The target is a DUF3168 domain-containing protein from Microbacteriaceae. The site considered here combines a helix near its N-terminus with the short strand and loops that follow, and the binder is a 114-residue nanobody (VHH).

Target sequence: MRQHTAWLVATIQEIPALATKTFVTVAKYPAPSADVKVLPPYVVIHPTAGADKSDRLDGPAVTQSPRFVVHAVGLNADQAAWAAEAIKDQLLINGRGVIPEIPGERPGQVWYTSPLPIQLDTDVSPALCYHVAECGFSSDPA

Starting nanobody: QVQLVETGGGLVQPGGSLRLSCTASGFDFDLYAMTWYRQAPGKQRELVAVINALGTSTNYTDSVRGRFTISRDNTKNMVYLQMNSLKPEDTAVYYCNVNGLDSWGQGTQVTVSS

Backbone model:
């Protein structure tokens, strides 16, 4: 669970402009002064409920299939698109998914899909643009 | 409650070495990039080094590349900066930071002087 998310986080952080702007669940710094606003471009990774306890029905030590929704956020559509493409380029090399490095596991290739056009988030001021991607991989016990 | 505590600073001669440490607590350390910054008297704070959440990627400002090494131990929630071939220009207060946050502790003083 946490190892899969940590791998995805670390991989996106190989992009220099996003290294300090990659977050899990909410775009919030973990400082005492939590009101500091995160400035775009930034990335929010949402691990999905598909990795919940229902996986226990497959029995102990079974294949895991972590899934993530990835929001690439920009001040405008061009910045959001730039961040999304940079993330895609970390996960797909020549159109092929990279193989994650997860201690004690044997993961398969990352799959990646981008089903939606750039979205506008008008619930914030000023409004931001974001790109939605889904990605994941299967991972067998070692 | 997030805490970042820098240690290991001191006075060294040019060409010397120091190892800075940063102890982190109060957050999921292995999900965040960590940074070292420095601020010399009368100057703006500048980025020195960045390490990603798992320590698989690092980057450095040009003036320290090849001399400084950032590393981390996620089992101990620690970040390190190994500083070799120190120069007087490296004299500054050094700060560790999480994800480049604009909130700073006291830092640790490094002074390079003969």
């Amino acid at each position: 669970m946490r190892q899969h998310t940590a791998w995805l986080v670390a991989t996106i952080q190989e992009i220099p402009a996003l290294a300090t702007k990659t977050f899990v669940t909410v775009a919030k710094y973990p400082a005492p002064s939590a009101d500091v606003k995160v400035l775009p471009p930034y990335v929010v990774i949402h691990p999905t409920a598909g990795a919940d306890k229902s996986d226990r029905l497959d029995g102990p030590a079974v294949t895991q299939s972590p899934r993530f929704v990835v929001h690439a956020v920009g001040l405008n559509a061009d910045q959001a698109a730039w961040a999304a493409e940079a993330i895609k380029d970390q996960l797909l090399i020549n159109g092929r998914g990279v193989i994650p490095e997860i201690p004690g596991e044997r993961p398969g290739q990352v799959w990646y899909t981008s089903p939606l056009p750039i979205q506008l988030d008008t619930d914030v001021s000023p409004a931001l643009c974001y790109h939605v991607a889904e990605c994941g991989f299967s991972s067998d016990p070692a | 409650q997030v805490q970042l505590v820098e240690t290991g600073g001191g006075l060294v001669q040019p060409g010397g070495s120091l190892r800075l440490s940063c102890t982190a607590s109060g957050f999921d350390f292995d999900l965040y990039a960590m940074t070292w910054y420095r601020q010399a008297p009368g100057k703006q704070r500048e980025l020195v080094a960045v390490i990603n959440a798992l320590g698989t990627s690092t980057n450095y400002t040009d003036s320290v590349r090849g001399r400084f090494t950032i590393s981390r131990d996620n089992t101990k929630n620690m970040v390190y900066l190994q500083m070799n071939s120190l120069k007087p220009e490296d004299t500054a207060v050094y700060y560790c930071n999480v994800n480049g946050l604009d909130s700073w502790g006291q830092g640790t003083q490094v002074t390079v002087s003969s």

All structures and outcomes described here are computational predictions about the interface, not measurements. Numbering is sequential along each chain and follows no antibody scheme.

At the start, CDR1 and CDR2 lie along the target's helix, from Arg2 to Glu14. CDR3 meets the target's loop residues Thr20, Tyr29 and Pro30, and the binder's Val2, Phe27 and Tyr32 also gather around that proline. Each variant is made from the working design, the best one so far, and compared with it.

## Variant 1: N52G

N52G is predicted to reduce affinity greatly, and is not kept. In CDR2, Asn52 hydrogen-bonds to the backbone of target Ala10 and rests against that residue and Gln13. Glycine has no side chain to do either job, and the model finds no reliable binding arrangement.

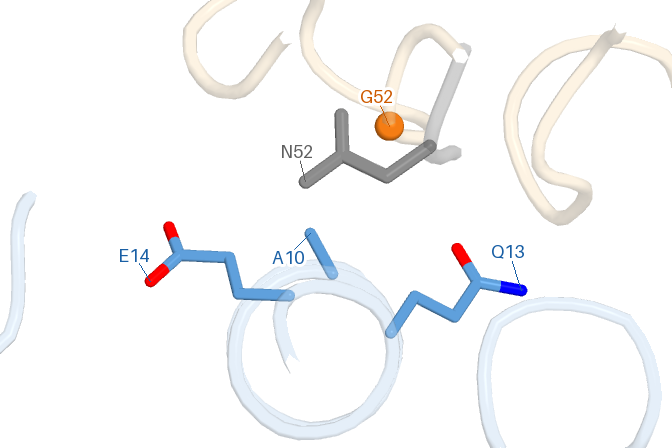
N52G near target Ala10, Gln13 and Glu14, with the old side chain in gray, the new residue in orange and target residues in blue. Throughout, dashed lines are the polar contacts of just the one model drawn; only those that persist from model to model count as bonds in the text.

## Variant 2: D30E/S57V

The computed effect of D30E/S57V is strongly negative for binding, so the pair is dropped. In CDR1, Asp30 only grazes target Arg2 and Ala6, whereas the longer Glu30 forms a salt bridge with Arg2. In CDR2, Val57 lies against target Glu14 as serine did, but the binder's Asn52 loses its packing against target Ala10. This variant alone cannot separate the two changes.

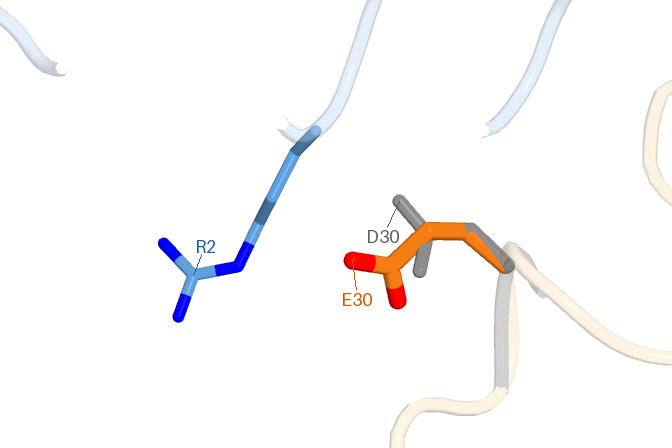
D30E beside target Arg2.

## Variant 3: D30E

Once D30E is introduced alone, the nanobody is expected to bind about as tightly as before, and the working design stands. The salt bridge to target Arg2 appears again, and binder Val2 reaches target Tyr29, but binder Asn99 loses its hydrogen bond to the target's Thr20 backbone. A new salt bridge need not bring a net gain. By inference, the previous loss comes from S57V, alone or in combination with D30E.

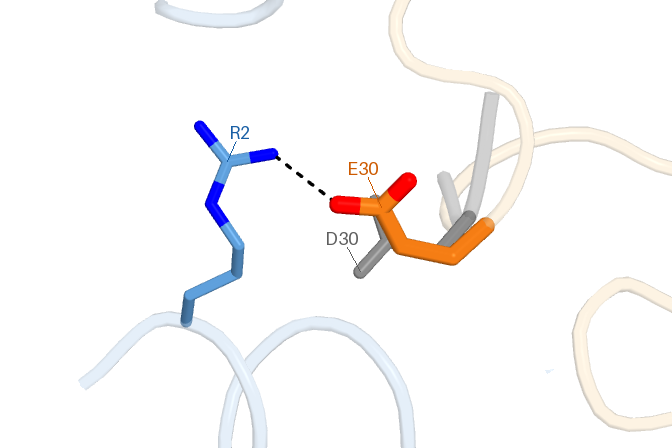
D30E and the target's Arg2.

## Variant 4: N99G/D102E

Predicted binding by N99G/D102E surpasses that of the working design, and both CDR3 changes are carried forward. Asn99 hydrogen-bonds to the backbone of target Thr20 and packs against Thr20 and Tyr29, while Gly99 merely brushes target Thr20 and Phe23. Neither Asp102 nor Glu102 keeps up a contact with the target.

These contacts do not explain the gain. Glycine may let the loop settle more comfortably, but neither change is tested alone.

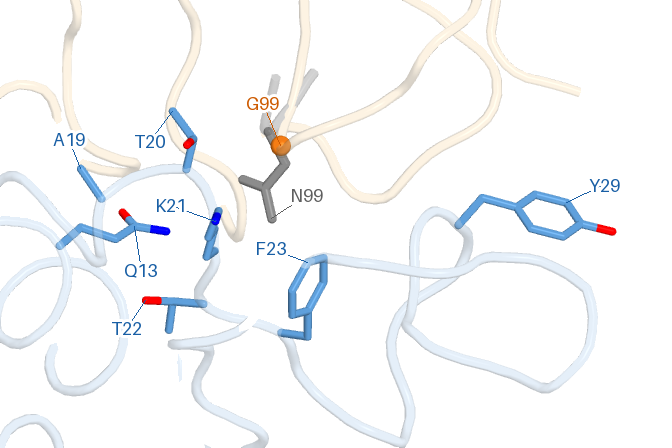
N99G among target Thr20, Phe23 and Tyr29.

## Variant 5: L31Q

Should L31Q be made, recognition of the target is predicted to deteriorate sharply, so leucine stays. In the working design, Leu31 of CDR1 sits against Arg2, Thr5 and Ala6 of the target's helix. Gln31 makes only glancing contacts, and binder Asp28 loses its hold on target Ala27 and Lys28. A polar amide is probably a poor substitute for leucine's nonpolar packing.

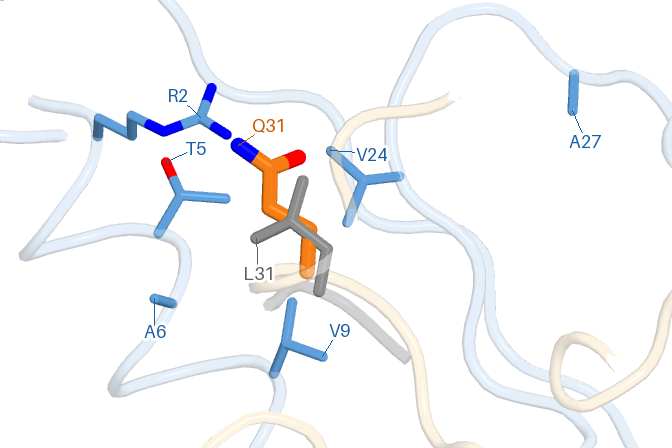
L31Q near target Arg2, Thr5, Ala6 and Val9.

## Variant 6: D30N/L54I

In this binder, D30N/L54I reduces modelled binding and is set aside. Asp30 forms a salt bridge with target Arg2 in the current working design. Neutral Asn30 gives it up, and the bridge from binder Asp28 to the same arginine goes too. In CDR2, Leu54 covers target Ala6 and Ala10, but isoleucine, branched nearer the backbone, reaches only Ala10. Lost charge, altered shape or both could be responsible.

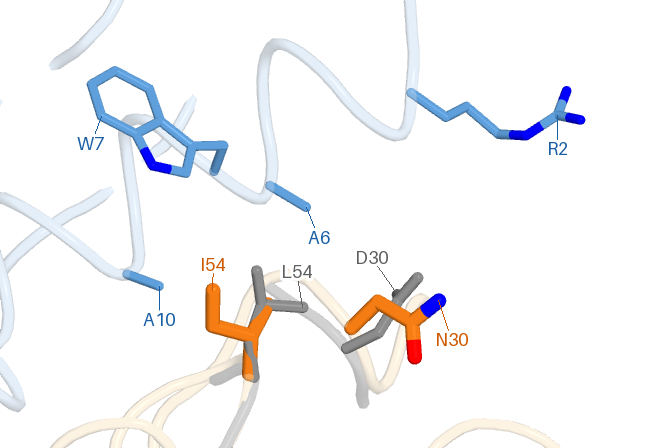
D30N and L54I with target Arg2, Ala6, Trp7 and Ala10.

## Variant 7: A53W

A53W is predicted to lower affinity by a wide margin, and alanine is retained. Ala53 of CDR2 lies against target Ala10, and its backbone hydrogen-bonds to target Gln13. With tryptophan, the nanobody cannot be placed with confidence. Such a close approach to the helix probably leaves no room for an indole ring.

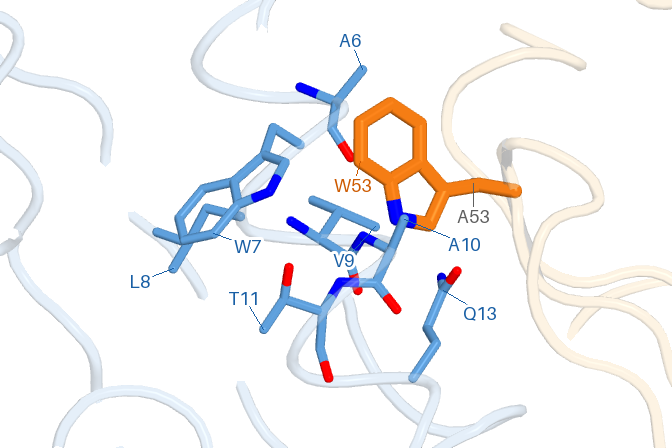
A53W laid onto the earlier design's pose, near target Val9, Ala10 and Gln13.

## Variant 8: S57M

Computed against the working design, S57M is negative for binding and is not adopted. Serine and methionine both touch target Glu14, so the contacts leave the loss unexplained. Taken with the valine result, it suggests that a small polar side chain suits this charged neighbor better than a nonpolar one.

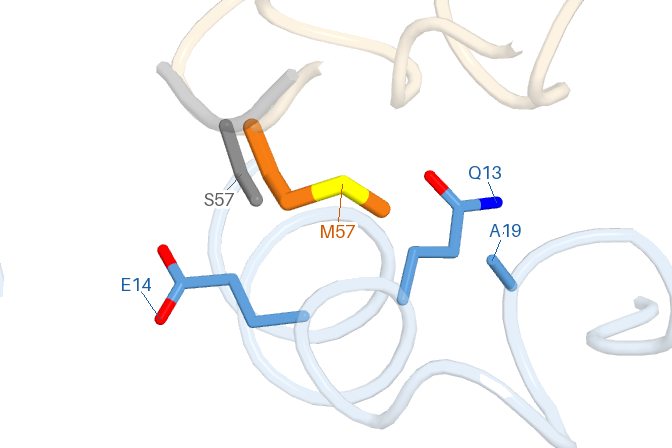
S57M near target Gln13, Glu14 and Ala19.

## Variant 9: G26S/Y32P

With G26S/Y32P introduced, the nanobody becomes a weaker binder in the prediction, and neither CDR1 change is kept. Gly26 skims target Lys28, while Ser26 has no lasting contact. Tyr32, which in this working design packs against target Phe23, Ala27 and Tyr29, becomes a proline that scarcely reaches target Gln13. The binder's Asp28 and Leu31 also lose contacts. Removing the aromatic ring and constraining the backbone is a plausible cause, though G26S may contribute.

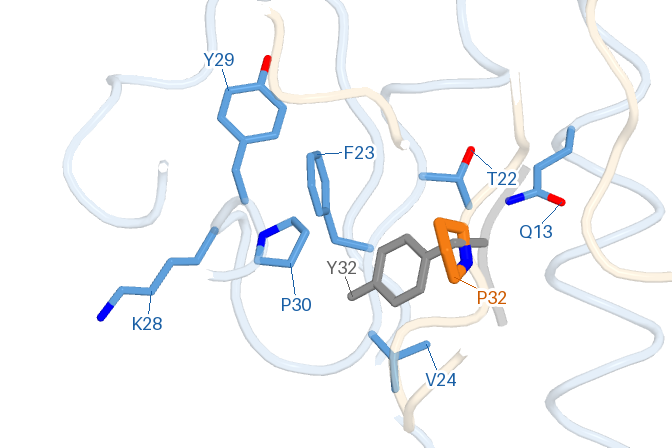
Y32P with target Gln13, Phe23, Tyr29 and Pro30.

## Variant 10: L54W

Predicted binding by L54W trails far behind that of the working design, which is unchanged. Leu54 fits over target Ala6 and Ala10, whose methyl groups offer a small nonpolar surface. Tryptophan yields no dependable model of the complex, which suggests that size and shape matter here as well as hydrophobicity.

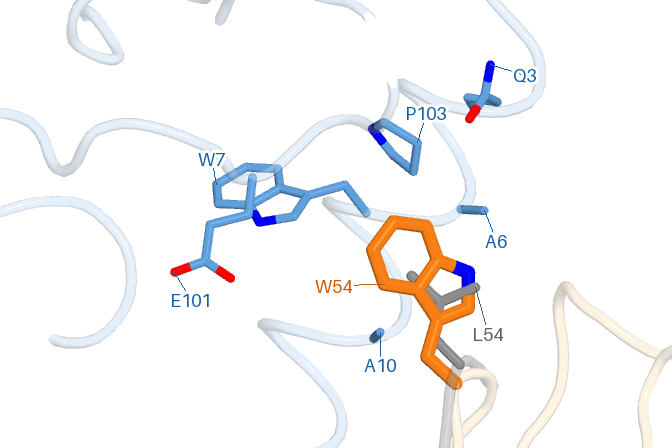
L54W near target Ala6, Trp7 and Ala10.

## Variant 11: G100D

Should G100D be made, recognition of the target is expected to improve, and the change joins the working design. Gly100 of CDR3 hardly meets target Thr20. Asp100 hydrogen-bonds to it and packs against target Tyr29. A carboxylate is a good hydrogen-bond acceptor, which may be why it suits this polar spot.

The surrounding interface shifts too, and may share in the gain. The binder's Val2, Phe27 and Val98 close in on target Pro30, while its Asp28 leaves target Ala27 and Lys28.

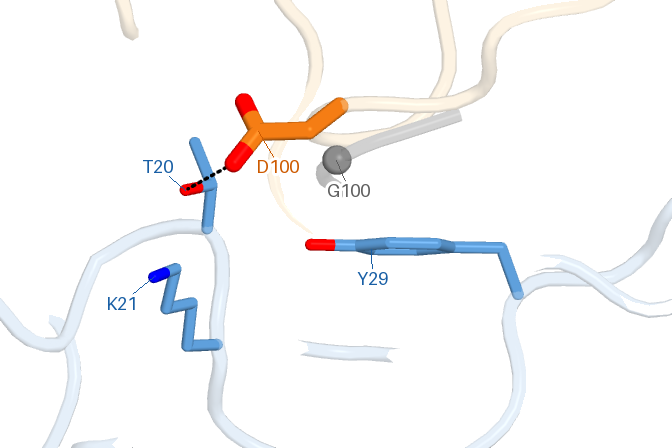
G100D beside target Thr20, Lys21 and Tyr29.

## Variant 12: D30Q/A33F

In this binder, D30Q/A33F reduces predicted binding, and both CDR1 changes are discarded. Gln30 trades the salt bridge with target Arg2 for packing against Ala6. Phe33 presses against target Thr20 and Tyr29, where Ala33 had only faint contacts, and binder Ala53 gains contact with target Ala10. The lost charge may outweigh this added packing, or the ring itself may fit poorly.

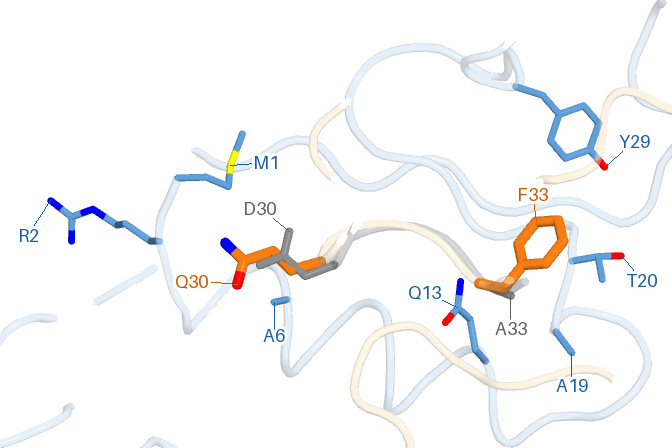
D30Q and A33F with target Arg2, Ala6, Thr20 and Tyr29.

## Variant 13: G99L

G99L is predicted to cut affinity severely, so glycine remains. Leu99 packs against target Thr20, Phe23 and Tyr29, a surface that Gly99 only skirts, and the binder's Gln1, Val2 and Leu101 gain contacts. However, its Tyr32 and Val98 come away from target Pro30, and its Asp100 from target Tyr29. Bulk at position 99 seems to displace more useful interactions, which would also fit the earlier gain when asparagine was removed.

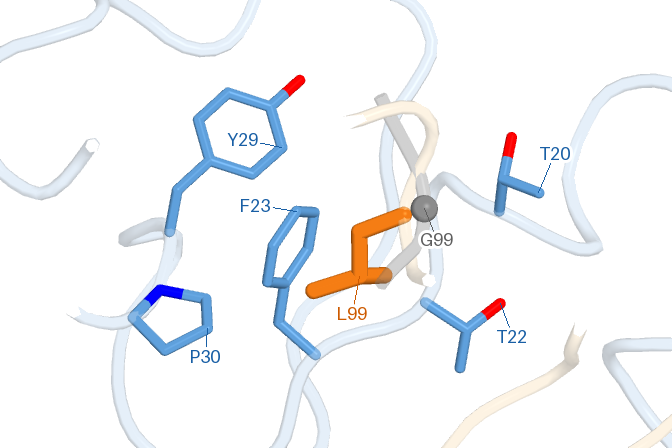
G99L among target Thr20, Phe23, Tyr29 and Pro30.

## Variant 14: N52M

The computed outcome of N52M is strongly negative for binding, and the change is rejected. Methionine has bulk for packing, but its side chain cannot donate the hydrogen bond that Asn52 makes to the target's Ala10 backbone. As with glycine, no trustworthy binding geometry emerges.

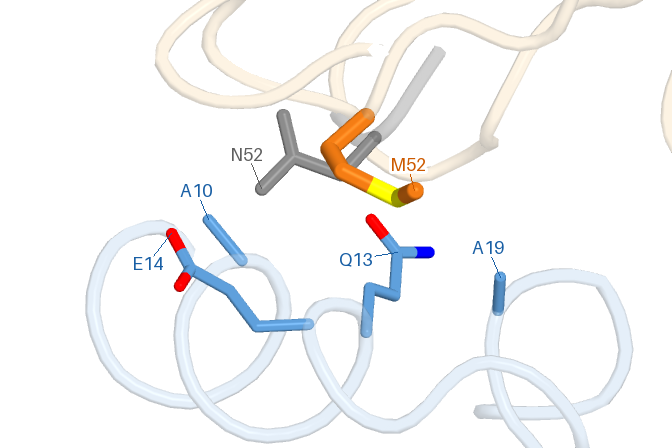
N52M near target Ala10, Gln13 and Glu14.

## Variant 15: L54Y

Once L54Y is introduced, the nanobody is modelled as a much weaker binder, so Leu54 stays. Tyr54 keeps the contacts with target Ala6 and Ala10 and adds Trp7. Yet binder Asn52 no longer packs against target Ala10, nor binder Asp100 against target Tyr29. As with tryptophan, a large ring probably disturbs the seating of CDR2 on the helix.

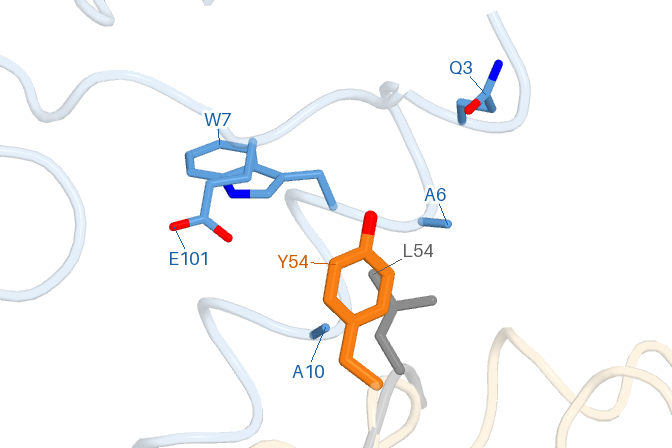
L54Y beside target Ala6, Trp7 and Ala10.

## Variant 16: N52L

Predicted binding by N52L falls far short of the working design's, and asparagine is kept. Leucine is close to asparagine in shape but lacks the amide that bonds to target Ala10, and again the model cannot settle on a complex. Together, the glycine, methionine and leucine results point to that hydrogen bond as the likely requirement.

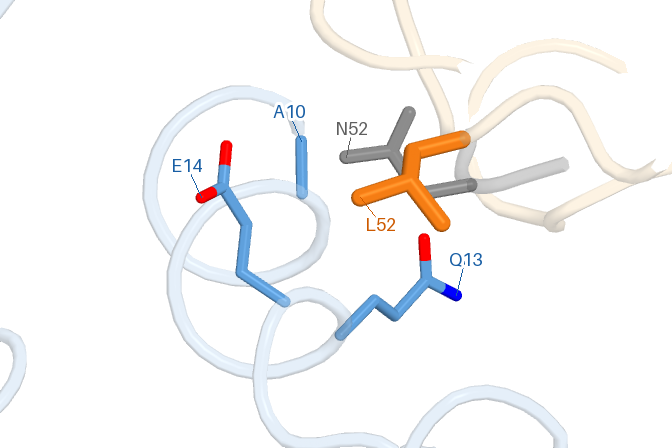
N52L with target Ala10, Gln13 and Glu14.

## Variant 17: L31K/S57P

Should L31K/S57P be made, recognition is predicted to deteriorate greatly, and the pair is not taken up. Lys31 touches target Met1 in place of leucine's contact with Ala6, and binder Asp28 loses its salt bridge to target Arg2. Pro57 gives up serine's contact with target Glu14. Binder Thr58 takes over that contact and binder Glu102 reaches target Val36, without making up the loss. A positive charge near the arginine and a rigid proline in CDR2 could each be costly.

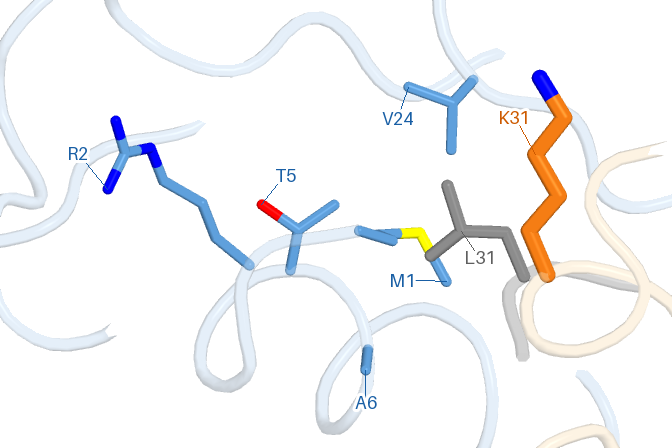
L31K near target Met1, Arg2 and Ala6.

## What the target wants

The best design overall is N99G/G100D/D102E, from variant 11. It is predicted to bind better than the starting nanobody, and its interface is modelled with confidence.

Final sequence: QVQLVETGGGLVQPGGSLRLSCTASGFDFDLYAMTWYRQAPGKQRELVAVINALGTSTNYTDSVRGRFTISRDNTKNMVYLQMNSLKPEDTAVYYCNVGDLESWGQGTQVTVSS

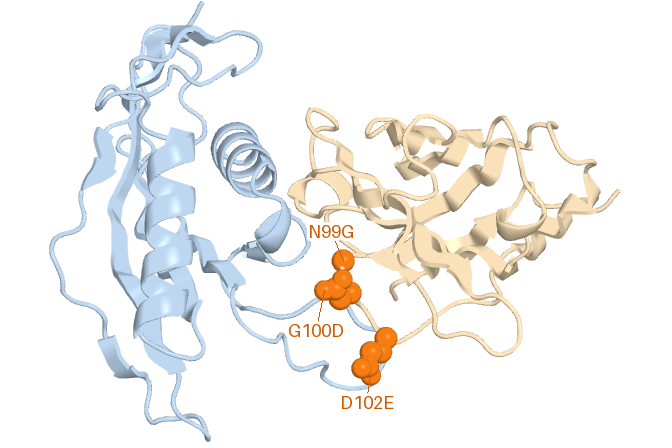
The whole final complex, with the target in pale blue, the binder in pale orange and the side chains that differ from the start as orange spheres.

Along the target's helix, the predictions favor a compact, closely fitted CDR2. Binder position 52 needs asparagine's amide for the backbone of target Ala10. Position 53 does best as a small alanine, with its backbone bonded to target Gln13, position 54 as leucine over target Ala6 and Ala10, and position 57 as serine beside target Glu14. In CDR1, they favor nonpolar Leu31 against target Ala6, and acidic residues at 28 and 30 facing target Arg2.

At the target's loops, the favored arrangement surrounds Pro30 with the binder's aliphatic and aromatic Val2, Phe27, Tyr32 and Val98. In CDR3, glycine at 99 leaves room, aspartate at 100 engages target Thr20 and Tyr29, and Leu101 rests on target Ala31.

The predictions argue against nonpolar replacements at binder position 52, large rings at 53 or 54, polar or charged residues at 31, bulk at 99 and hydrophobic side chains at 57. Less certainly, since these come only in pairs, they also disfavor neutralizing position 30 and placing proline at 32 or 57. Extra packing tends not to pay here when it dislodges contacts that are already in place.